Designing a minibinder against a bacterial cyclase domain

The target is an adenylate/guanylate cyclase domain-containing protein from Betaproteobacteria, and the sequence used here may be only one domain of it. Domains of this family typically make cyclic nucleotide messengers. Every structure and every verdict on binding below was computed, not measured at the bench.

Target sequence: MFADIVNFTQLAASLSPNQVFTTLNQIFSAFDELAEKYGLEKIKTIGDAYMIAGGLDNNCPDYAHAIADMAIEMNATLSQNRSINPLDLGIRIGIGTGPLIAGVVGKKKFIYDLWGDTVNIASRITSEGLSGMIQCDATTYRRLARTFDFDGPKTTPLKGKGNVDIYSLIGRKIIYGQSLH

Starting binder, 94 residues: SEERERRIMLRRLRRLLRYAQQALDDLNSGRAKNLPPPKVNLEQGGQVVIPVPDKQGPSQQLPLVTDPAEIEKRKAVLRAIIEILREKIAIVEQ

Predicted complex (target, then binder):
């Protein structure tokens, strides 16, 4: 999963840069707590982008559901909590599911990262989104459609991939008598 | 937080070690799927990369690695990766 700040570069240039970076750090600290709550792994930050993965340890069969729940709570946090988001910064979120390449570089200071087509697709879906949108690939949709409501598909041309179906995550399905576990 | 970062890195290195060991076992048993090959680059500070399959997805439909020369090449790379990962773990544990 990727999340980035809508118009971050323009906001940092036109507002107090210190206030923008302070708010970004507060937001990312709140996301770190959500990642721990849902048992998901923060991989890195790339400027204004926040990268999370699930299912790397093979000990969480519901990692896709956890990612979707975290994404919904990330949006709620930014829209509802002015202590964390005093500048009312917008985010957009992209989710991809599939095989990865994992690795480490460095002799003394080690850098862990994820690569591959799934990562690139999730990043591209994120950059195609609007503020407050949670979008995902078809694989993520197929895993979550019984539990979550989606809008779409929207067929979108992705550079180097042709046309792909992208779904918007709306929220959890409303279910009377909470018995779906 | 240096202690927390160390624990996170140890977990990641040990997980990569498990991936490499499993990939080697799959090659030895003739069950290895034709994922992208593992890589090591000693010039870039001992860079190691290992494919992580989607166990619920299309990577399970990939053909097996059958070329004996490719099998032996992949085994040799994985043995080097395992050794490098053990060295990196020892560094972090200090």
């Amino acid at each position: 999963m990727f999340a980035d700040i809508v118009n971050f570069t323009q906001l940092a240039a036109s507002l107090s840069p210190n206030q923008v970076f302070t708010t970004l750090n507060q937001i990312f600290s709140a996301f770190d707590e959500l990642a721990e709550k849902y048992g998901l792994e923060k991989i890195k930050t790339i400027g204004d982008a926040y990268m999370i993965a699930g299912g790397l340890d093979n000990n969480c069969p519901d990692y896709a559901h956890a990612i979707a729940d975290m994404a919904i709570e990330m949006n709620a946090t930014l829209s509802q909590n002015r202590s964390i988001n005093p500048l009312d910064l917008g985010i957009r979120i992209g989710i991809g599911t599939g095989p990865l390449i994992a690795g480490v570089v460095g002799k003394k200071k080690f850098i862990y990262d994820l690569w591959g087509d799934t990562v690139n697709i999730a990043s591209r879906i994120t950059s195609e989104g609007l503020s407050g949108m949670i979008q995902c690939d078809a694989t993520t949709y197929r895993r979550l459609a019984r539990t979550f409501d989606f809008d779409g598909p929207k067929t979108t041309p992705l550079k180097g991939k042709g046309n792909v179906d992208i779904y918007s995550l709306i929220g959890r399905k409303i279910i009377y008598g909470q018995s779906l576990h | 937080s240096e202690e927390r970062e160390r624990r996170i890195m140890l977990r990641r290195l040990r997980r990569l070690l498990r991936y490499a060991q499993q990939a080697l076992d799959d090659l030895n048993s003739g069950r290895a799927k034709n994922l992208p090959p593992p890589k090591v680059n000693l010039e870039q500070g001992g860079q190691v990369v290992i494919p992580v399959p989607d166990k619920q997805g299309p990577s399970q439909q990939l053909p097996l690695v059958t070329d004996p020369a490719e099998i032996e090449k992949r085994k040799a790379v994985l043995r080097a990766i395992i050794e490098i990962l053990r060295e990196k773990i020892a560094i972090v544990e200090q």

The site on the target is a mixed surface. Strands supply Glu41 to Ile43, Leu100 to Val105, Ile111, Tyr112 and Trp115. Loops add Gly55 to Asn58, Pro61, Thr97 to Pro99, Gly106 to Lys108 and Phe110, while Glu36, Tyr63 and Arg143 sit in helices. It therefore offers acidic spots, a basic patch, nonpolar side chains and exposed strand backbone.

The starting binder meets it with three elements. Its first helix carries a row of arginines facing Glu36, Glu41 and Asp57, with Met9, Leu13 and Leu16 on the nonpolar parts. Its first strand, around Val48 to Val52, pairs backbone to backbone with target residues 100 to 104. Its second helix rests Lys88, Ile91 and Val92 against Phe110. Each mutant below was built on the best design so far.

1. The first mutant combined R12Y, Q47H and K55Q. On the binder's first helix, Arg12 formed a salt bridge with target Glu41, hydrogen-bonded to the backbone of Lys42 and packed on Tyr112. Gln47, on the strand, packed on Val105, and Lys55, in a loop, was only near Asn58. When these three were introduced into the starting design, predicted binding weakened greatly, so the start was kept. Tyr12 still hydrogen-bonded to Glu41 and the Lys42 backbone, His47 still touched Val105, and Gln55 gained a hydrogen bond to Asn58. The likeliest loss is the salt bridge to Glu41, which tyrosine cannot form, though the trio was not separated.

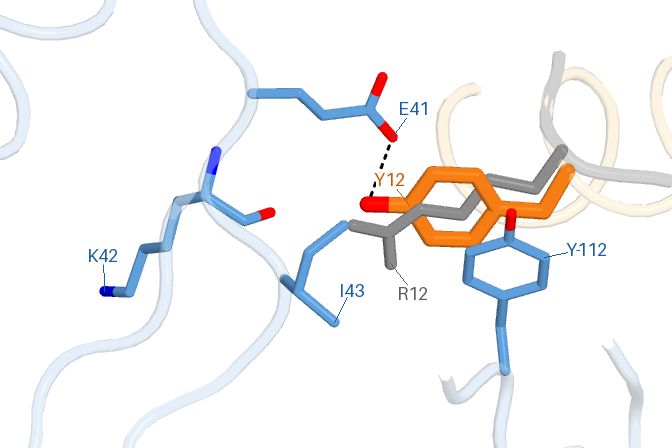
Close-up of R12Y, with the old side chain in gray, the new one in orange, and target residues Glu41, Lys42, Ile43 and Tyr112 in blue. These views use one predicted model apiece and draw its polar contacts as dashes; a bond that most other predictions lack is treated as absent in the text.

2. Next came V52A/K55R. Val52, on the binder's strand, paired with the backbone of Leu100 and packed on its side chain, while Lys55 sat loosely near Asn58. One would expect this mutant to bind about as tightly as the best design so far, which stayed in place. Ala52 kept both contacts with Leu100, and Arg55 was no more engaged than the lysine. Alanine is smaller but still nonpolar, which may be enough beside Leu100.

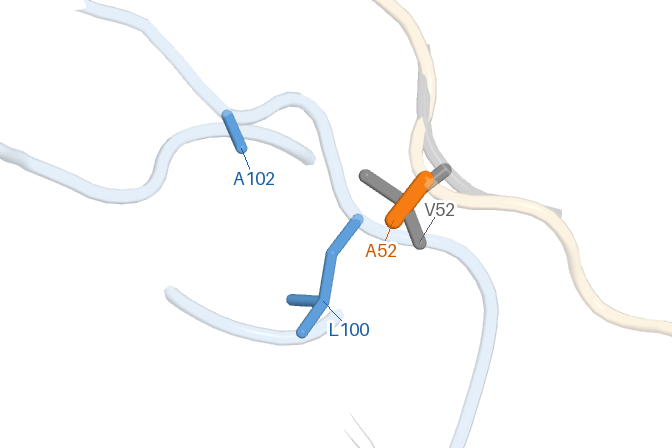
Close-up of V52A beside target residues Leu100 and Ala102.

3. The third mutant was R18D/G45H/V52I. Arg18, on the first helix, formed a salt bridge with Asp57; Gly45, in a loop, paired with the backbone of Gly106; Val52 was as before. Predicted binding held steady, and the design was not carried forward. Asp18 had no lasting contact with the target, His45 added packing on Gly106, and Ile52 reached Ala102 as well as Leu100. Arg15 also bridges Asp57, which may be why losing Arg18 cost so little.

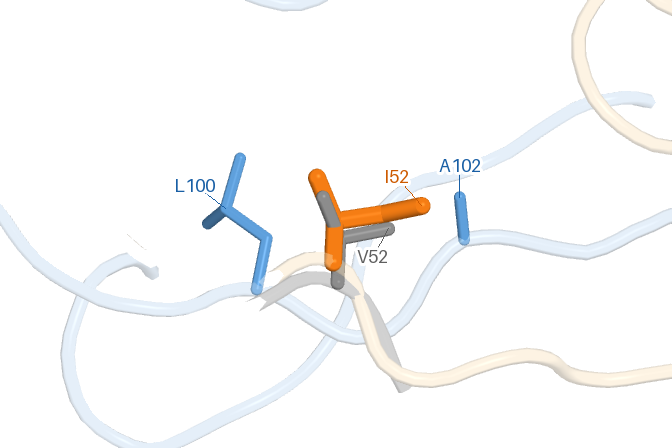
Close-up of V52I beside target residues Leu100 and Ala102.

4. R12K/V52L/K88R followed. Arg12 and Val52 had the roles already described, and Lys88, on the second helix, packed on Val104 and Phe110 and hydrogen-bonded to the backbone of Gly106. What happened to predicted binding was a large drop, and the mutant was set aside. Lys12 packed on Glu41, Ile43 and Tyr112 and hydrogen-bonded to the backbones of Lys42 and Ile43, but made no salt bridge with Glu41. Leu52 and Arg88 kept their old contacts and added a few. The missing salt bridge is again the plausible culprit, though the mutations came together.

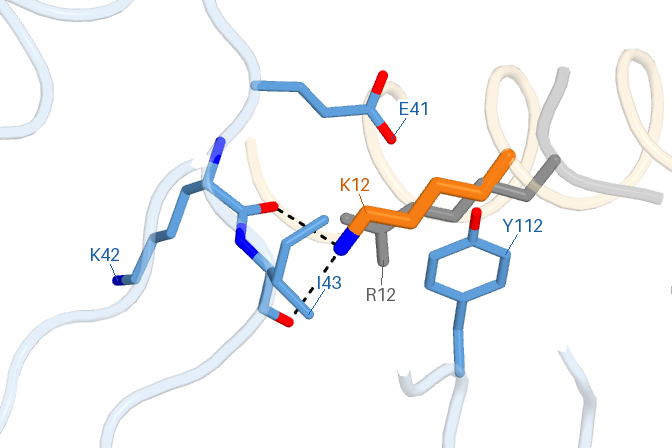
Close-up of R12K beside target residues Glu41, Lys42, Ile43 and Tyr112.

5. Q47L was tested alone. Gln47 packed on Val105 from the binder's strand. Swapped into the best design so far, leucine improved predicted binding, and this mutant became the new reference. Leu47 lay only loosely near Val104, Val105 and Trp115, while elsewhere Gln56 gained a hydrogen bond to the backbone of Pro61. The contacts do not fully explain the gain; a nonpolar side chain may simply be more at ease in these surroundings.

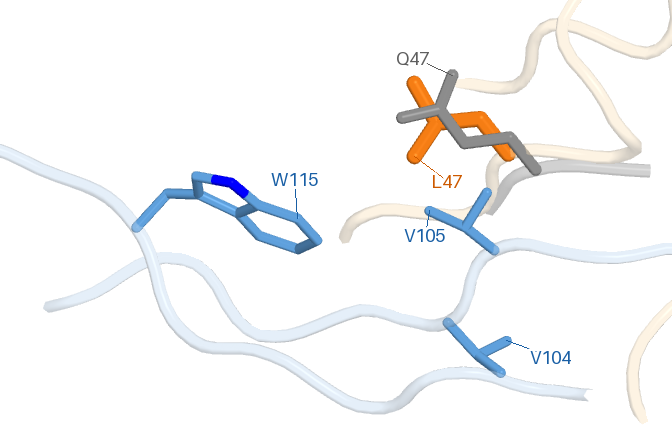
Close-up of Q47L beside target residues Val104, Val105 and Trp115.

6. R15M was also tested alone. Arg15, on the first helix, bridged both Glu41 and Asp57, hydrogen-bonded to Tyr112 and packed on Leu56 and Asp57. Against the target, the methionine mutant was predicted to perform far worse than the best design so far, which was retained. Met15 still packed on Leu56, Asp57 and Tyr112, but its uncharged side chain could not replace the two salt bridges, the probable reason for the fall.

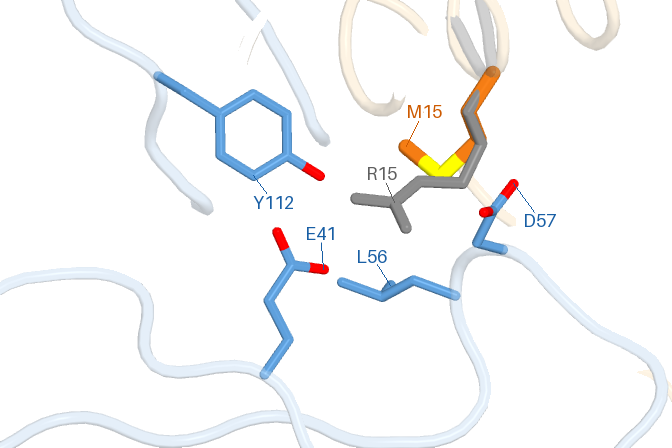
Close-up of R15M beside target residues Glu41, Leu56, Asp57 and Tyr112.

7. M9L/Y19R changed two first-helix positions. Met9 packed on Phe110, and the side chain of Tyr19 hydrogen-bonded to the backbone of Leu56. With both mutations in place, binding was predicted to weaken, and neither was kept. Leu9 still met Phe110 and Arg19 still made the Leu56 hydrogen bond, but neighboring Leu13 lost its packing on Phe110. That looser nonpolar contact may have contributed; the direct contacts explain little.

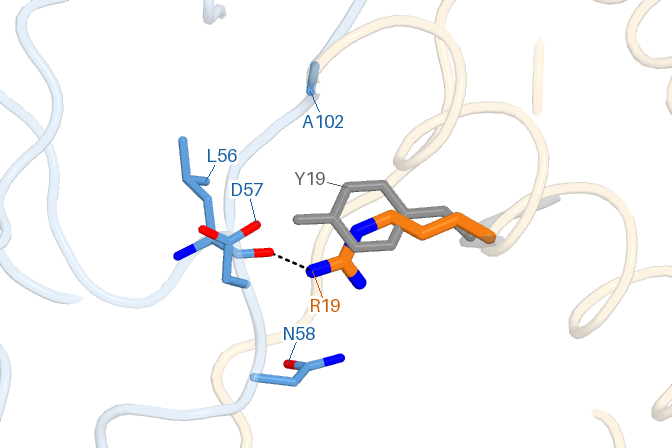
Close-up of Y19R beside target residues Leu56, Asp57, Asn58 and Ala102.

8. A23G/L42D paired a helix position with a loop position. Ala23 had no lasting contact with the target, and Leu42 was only near Lys107. One would expect this mutant to bind more tightly than the best design so far, and it took over that place. Gly23 remained out of contact, whereas Asp42 formed a salt bridge with Lys107. Gln44 also engaged Lys107, and Gly46 paired with the backbone of Gly106, while Asp54 lost a hydrogen bond to Tyr63. Opposite charges at Asp42 and Lys107 offer a sensible explanation, though a contribution from A23G cannot be excluded.

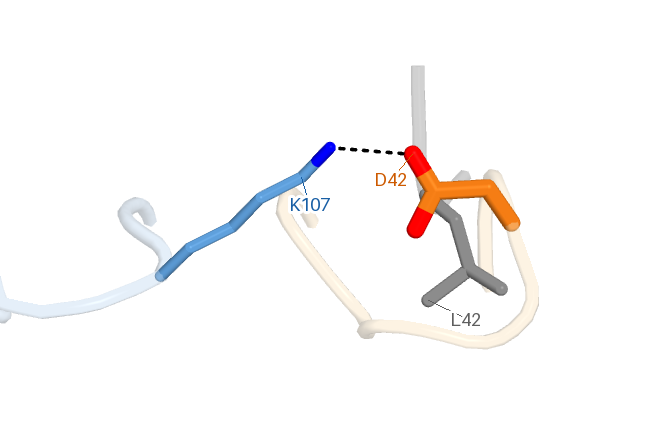
Close-up of L42D beside target residue Lys107.

9. The next mutant was L13Y/D42S/P51R. Leu13 packed on Val104 and Phe110 from the first helix, Asp42 held its salt bridge with Lys107, and Pro51, on the strand, sat loosely by Leu100 and Ile101. Predicted binding deteriorated sharply, and the previous design stood. Tyr13 touched only Phe110, Ser42 touched nothing lastingly, and Arg51 stayed loosely placed. Met9 and Leu16 also lost nonpolar contacts. Serine's lack of charge would remove the attraction to Lys107, but the three changes cannot be told apart.

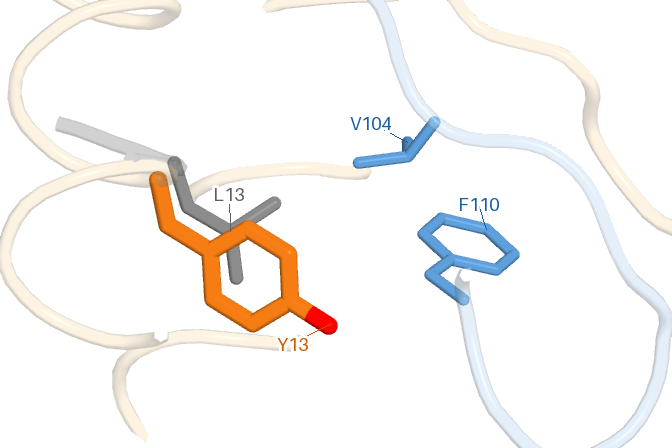
Close-up of L13Y beside target residues Val104 and Phe110.

10. Y19R/V49M/K55P came next. Tyr19 hydrogen-bonded to the backbone of Leu56, Val49 packed on Ile101 and Trp115 from the strand, and Lys55 was barely engaged near Asn58. What happened to predicted binding was a clear rise, and all three mutations were carried forward. Arg19 and Met49 reproduced the contacts of the residues they replaced. Pro55 packed on Tyr63, and Asp54 regained its hydrogen bond there, though Arg18 lost its salt bridge with Asp57. Proline's nonpolar ring against an aromatic residue may have helped, but no single mutation can claim the credit.

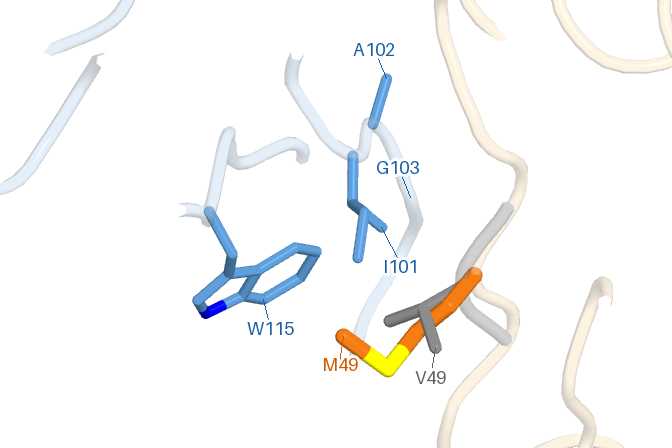
Close-up of V49M beside target residues Ile101, Ala102, Gly103 and Trp115.

11. R12P/L16I/K88Y touched both helices. Arg12 still held Glu41, the Lys42 backbone and Tyr112; Leu16 packed on Ala102, Gly103 and Tyr112; Lys88 packed on Phe110 and hydrogen-bonded to the backbone of Gly106. Swapped in together, these mutations severely impaired predicted binding and were dropped. Pro12 kept only Tyr112, Ile16 lost Ala102, and Tyr88 kept its hydrogen bond while packing more widely. Proline has no charged group to offer Glu41, the likeliest weakness among the three.

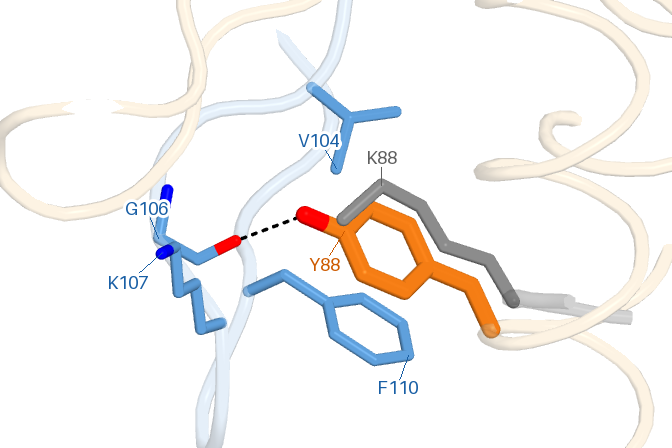
Close-up of K88Y beside target residues Val104, Gly106, Lys107 and Phe110.

12. V52R/D54Q altered the end of the strand and the loop after it. Val52 paired with and packed on Leu100; Asp54 formed a salt bridge with Arg143, hydrogen-bonded to Tyr63 and packed on Gly98 and Pro99. Against the target, this mutant was predicted to do much worse than the best design so far, which remained. Arg52 kept the Leu100 contacts and hydrogen-bonded to the backbones of Gly55 and Leu56, but Gln54 kept only its packing. Arg4 and Arg19 also lost their contacts. Neutral glutamine cannot bridge Arg143, which may account for part of the drop.

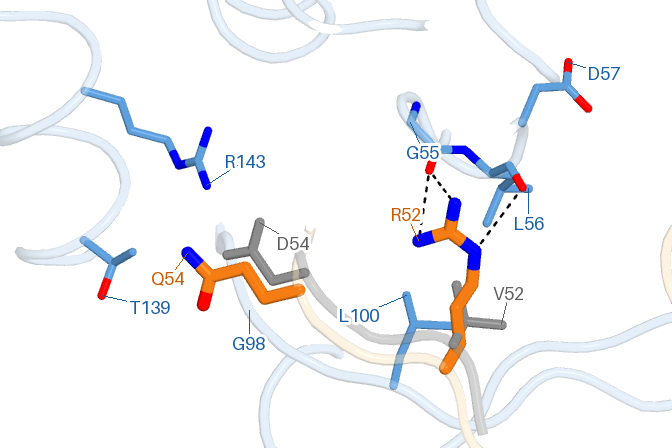
Close-up of V52R and D54Q beside target residues including Leu56, Leu100 and Arg143.

13. P53L/K88E followed. Pro53, in the loop, was just within reach of Pro99, and Lys88 had its Gly106 hydrogen bond and Phe110 packing. When both mutations were introduced, predicted binding fell steeply, and the design was not adopted. Leu53 lost touch with the target, while Glu88 kept Phe110 but not the hydrogen bond. Losing that polar contact is a reasonable suspect, with P53L's share unknown.

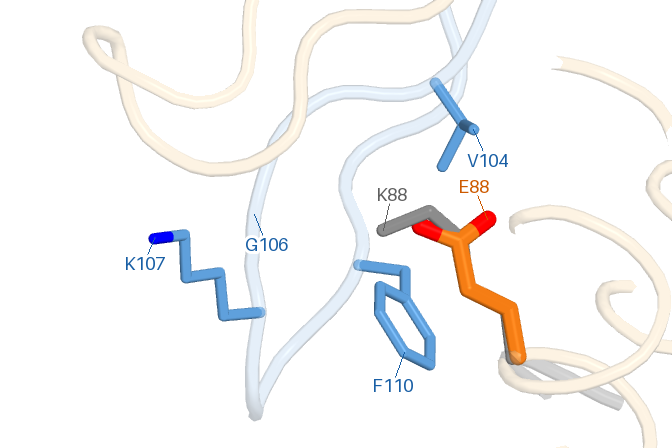
Close-up of K88E beside target residues Val104, Gly106, Lys107 and Phe110.

14. R15H/V48I returned to the first helix and the strand. Arg15 bridged Glu41 and Asp57 and hydrogen-bonded to Tyr112; Val48 paired with the backbone of Val104. One would expect this mutant to bind more weakly than the best design so far, which was kept. His15 packed on Leu56 and Asp57 and hydrogen-bonded to the Leu56 backbone, but made neither salt bridge. Ile48 preserved its pairing. The lost salt bridges fit the decline best.

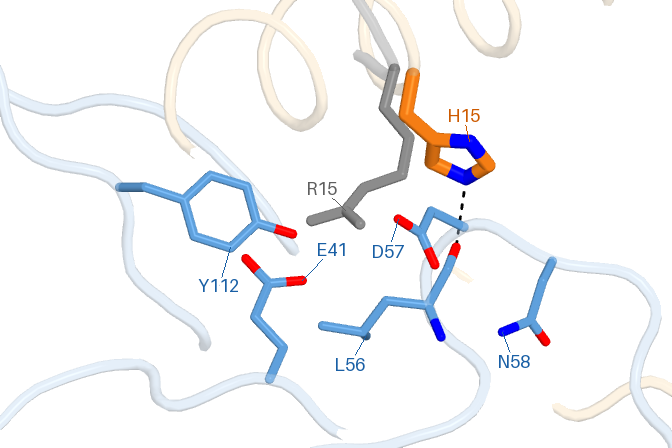
Close-up of R15H beside target residues Glu41, Leu56, Asp57 and Tyr112.

15. R4K/L47S/I91V spanned all three binder elements. Arg4 bridged Glu36, Leu47 lay loosely near Val104, Val105 and Trp115, and Ile91 packed on Phe110. Predicted binding was essentially unchanged, so the reference design stayed. Lys4 kept the salt bridge, Ser47 hydrogen-bonded to the backbone of Gly106, and Val91 lost its lasting contact. Serine's new hydrogen bond may have offset losses elsewhere.

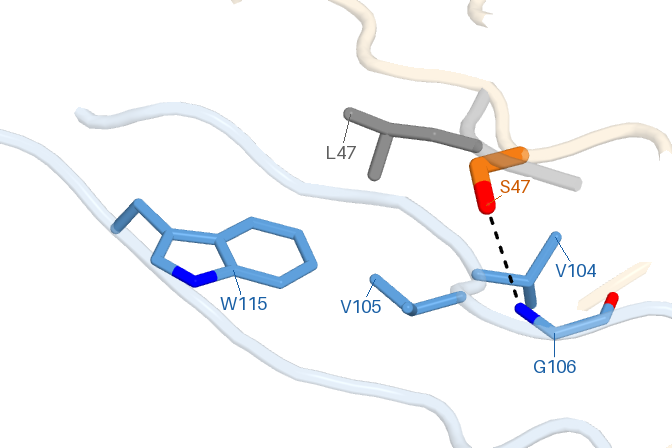
Close-up of L47S beside target residues Val104, Val105, Gly106 and Trp115.

16. R11Q/R12Y/P51K was next. Arg11 now bridged Asp57, Arg12 bridged Glu41, and Pro51 hovered near Leu100 and Ile101. What happened to predicted binding was a steep decline, and nothing was carried over. Gln11 was only close to Glu41, Tyr12 kept the Lys42 backbone and Tyr112, and Lys51 was as loosely placed as proline. Arg18 picked up Asp57, but Arg4 lost Glu36. Removing two positive charges facing an acidic surface probably hurt, though P51K may have added to it.

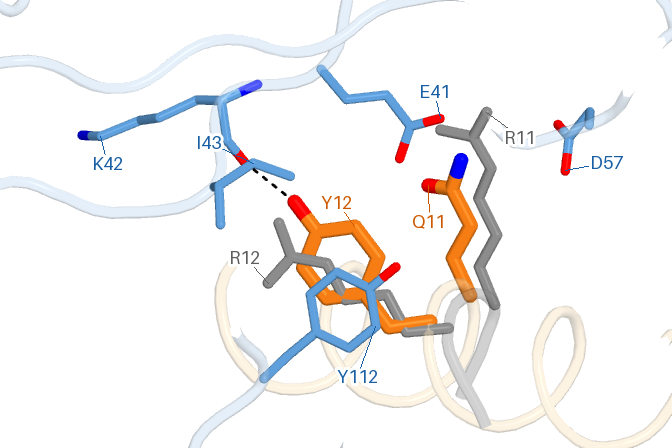
Close-up of R12Y and R11Q beside target residues Glu41, Lys42, Asp57 and Tyr112.

17. P51K/Q56M kept to the strand and the following loop. Pro51 made only loose contact, while the side chain of Gln56 hydrogen-bonded to the backbone of Pro61. Swapped into the best design so far, the pair strongly impaired predicted binding and was rejected. Met56 packed on Pro61 and Arg143, and Lys51 remained loosely near Pro99, Leu100 and Ile101. Methionine cannot replace glutamine's hydrogen bond, a possible cause that the shared change leaves unproven.

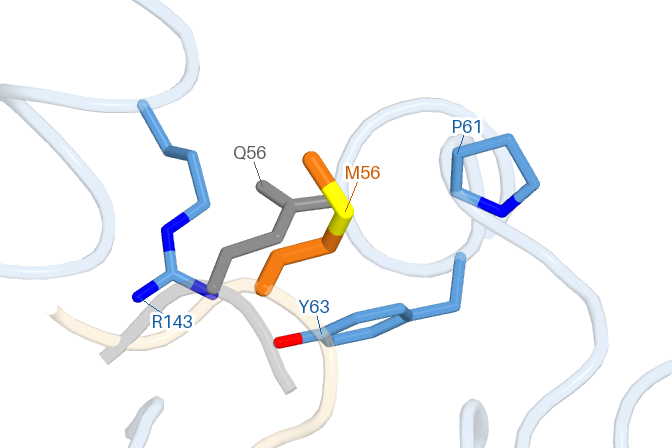
Close-up of Q56M beside target residues Pro61, Tyr63 and Arg143.

18. R19H was tested alone. Arg19, on the first helix, hydrogen-bonded to the backbone of Leu56. Against the target, the histidine mutant was predicted to perform on par with the best design so far, which was left unchanged. His19 was only loosely near Leu56. Arg18 gained a salt bridge with Asp57 as Arg11 lost its own, and that exchange may explain the balance.

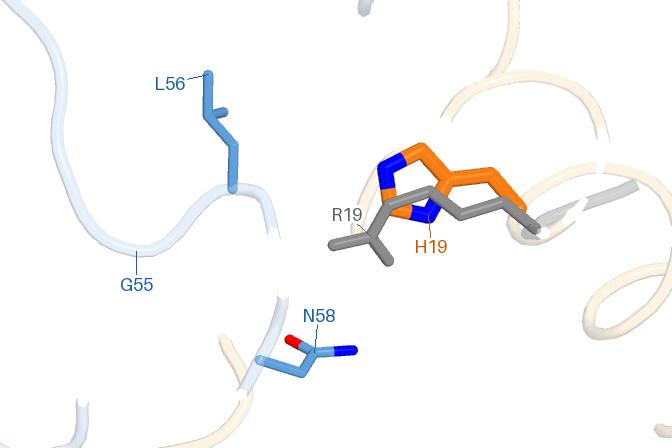
Close-up of R19H beside target residues Gly55, Leu56 and Asn58.

The best design overall was therefore the Y19R/V49M/K55P mutant, which also carried Q47L, A23G and L42D. It is predicted to bind far more tightly than the starting binder.

Best design: SEERERRIMLRRLRRLLRRAQQGLDDLNSGRAKNLPPPKVNDEQGGLVMIPVPDPQGPSQQLPLVTDPAEIEKRKAVLRAIIEILREKIAIVEQ

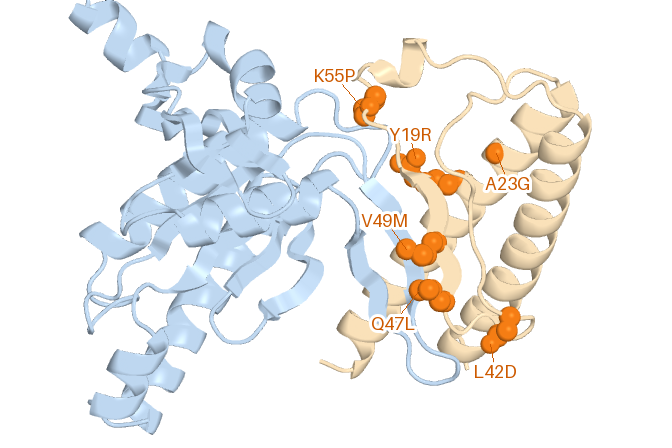
The whole final complex, with the target in pale blue, the binder in pale orange, and the side chains that differ from the start shown as orange spheres.

What does this target want from a binder? Above all, the predictions favor arginines on the first helix facing its acidic residues. Arg15 has the clearest support: methionine alone was costly, and histidine was part of a weaker pair. Arg12 should also stay, since tyrosine, lysine and proline all lost the Glu41 salt bridge in much weaker mutants, although always alongside other changes. Position 19 is more forgiving, with arginine and histidine predicted to be equivalent.

On the strand, backbone pairing with residues 100 to 104 calls for modest nonpolar side chains. At position 52, alanine and isoleucine appeared in mutants that held steady, while arginine appeared in a much weaker one. Leucine is favored over glutamine at position 47, though serine was tolerated in a combination. Proline is the safer choice at position 51, as lysine and arginine occurred only in much weaker mutants.

Around the edges, the predictions favor an acidic residue at position 42 for Lys107, and Asp54 for Arg143 and Tyr63. They also favor Gln56 for the Pro61 backbone and Lys88 beside Gly106 and Phe110, with nonpolar residues at positions 9 and 13 nearby. The support here is less certain, because these changes were never tested alone. The main things to avoid are giving up the arginine salt bridges and trading polar loop contacts for nonpolar packing.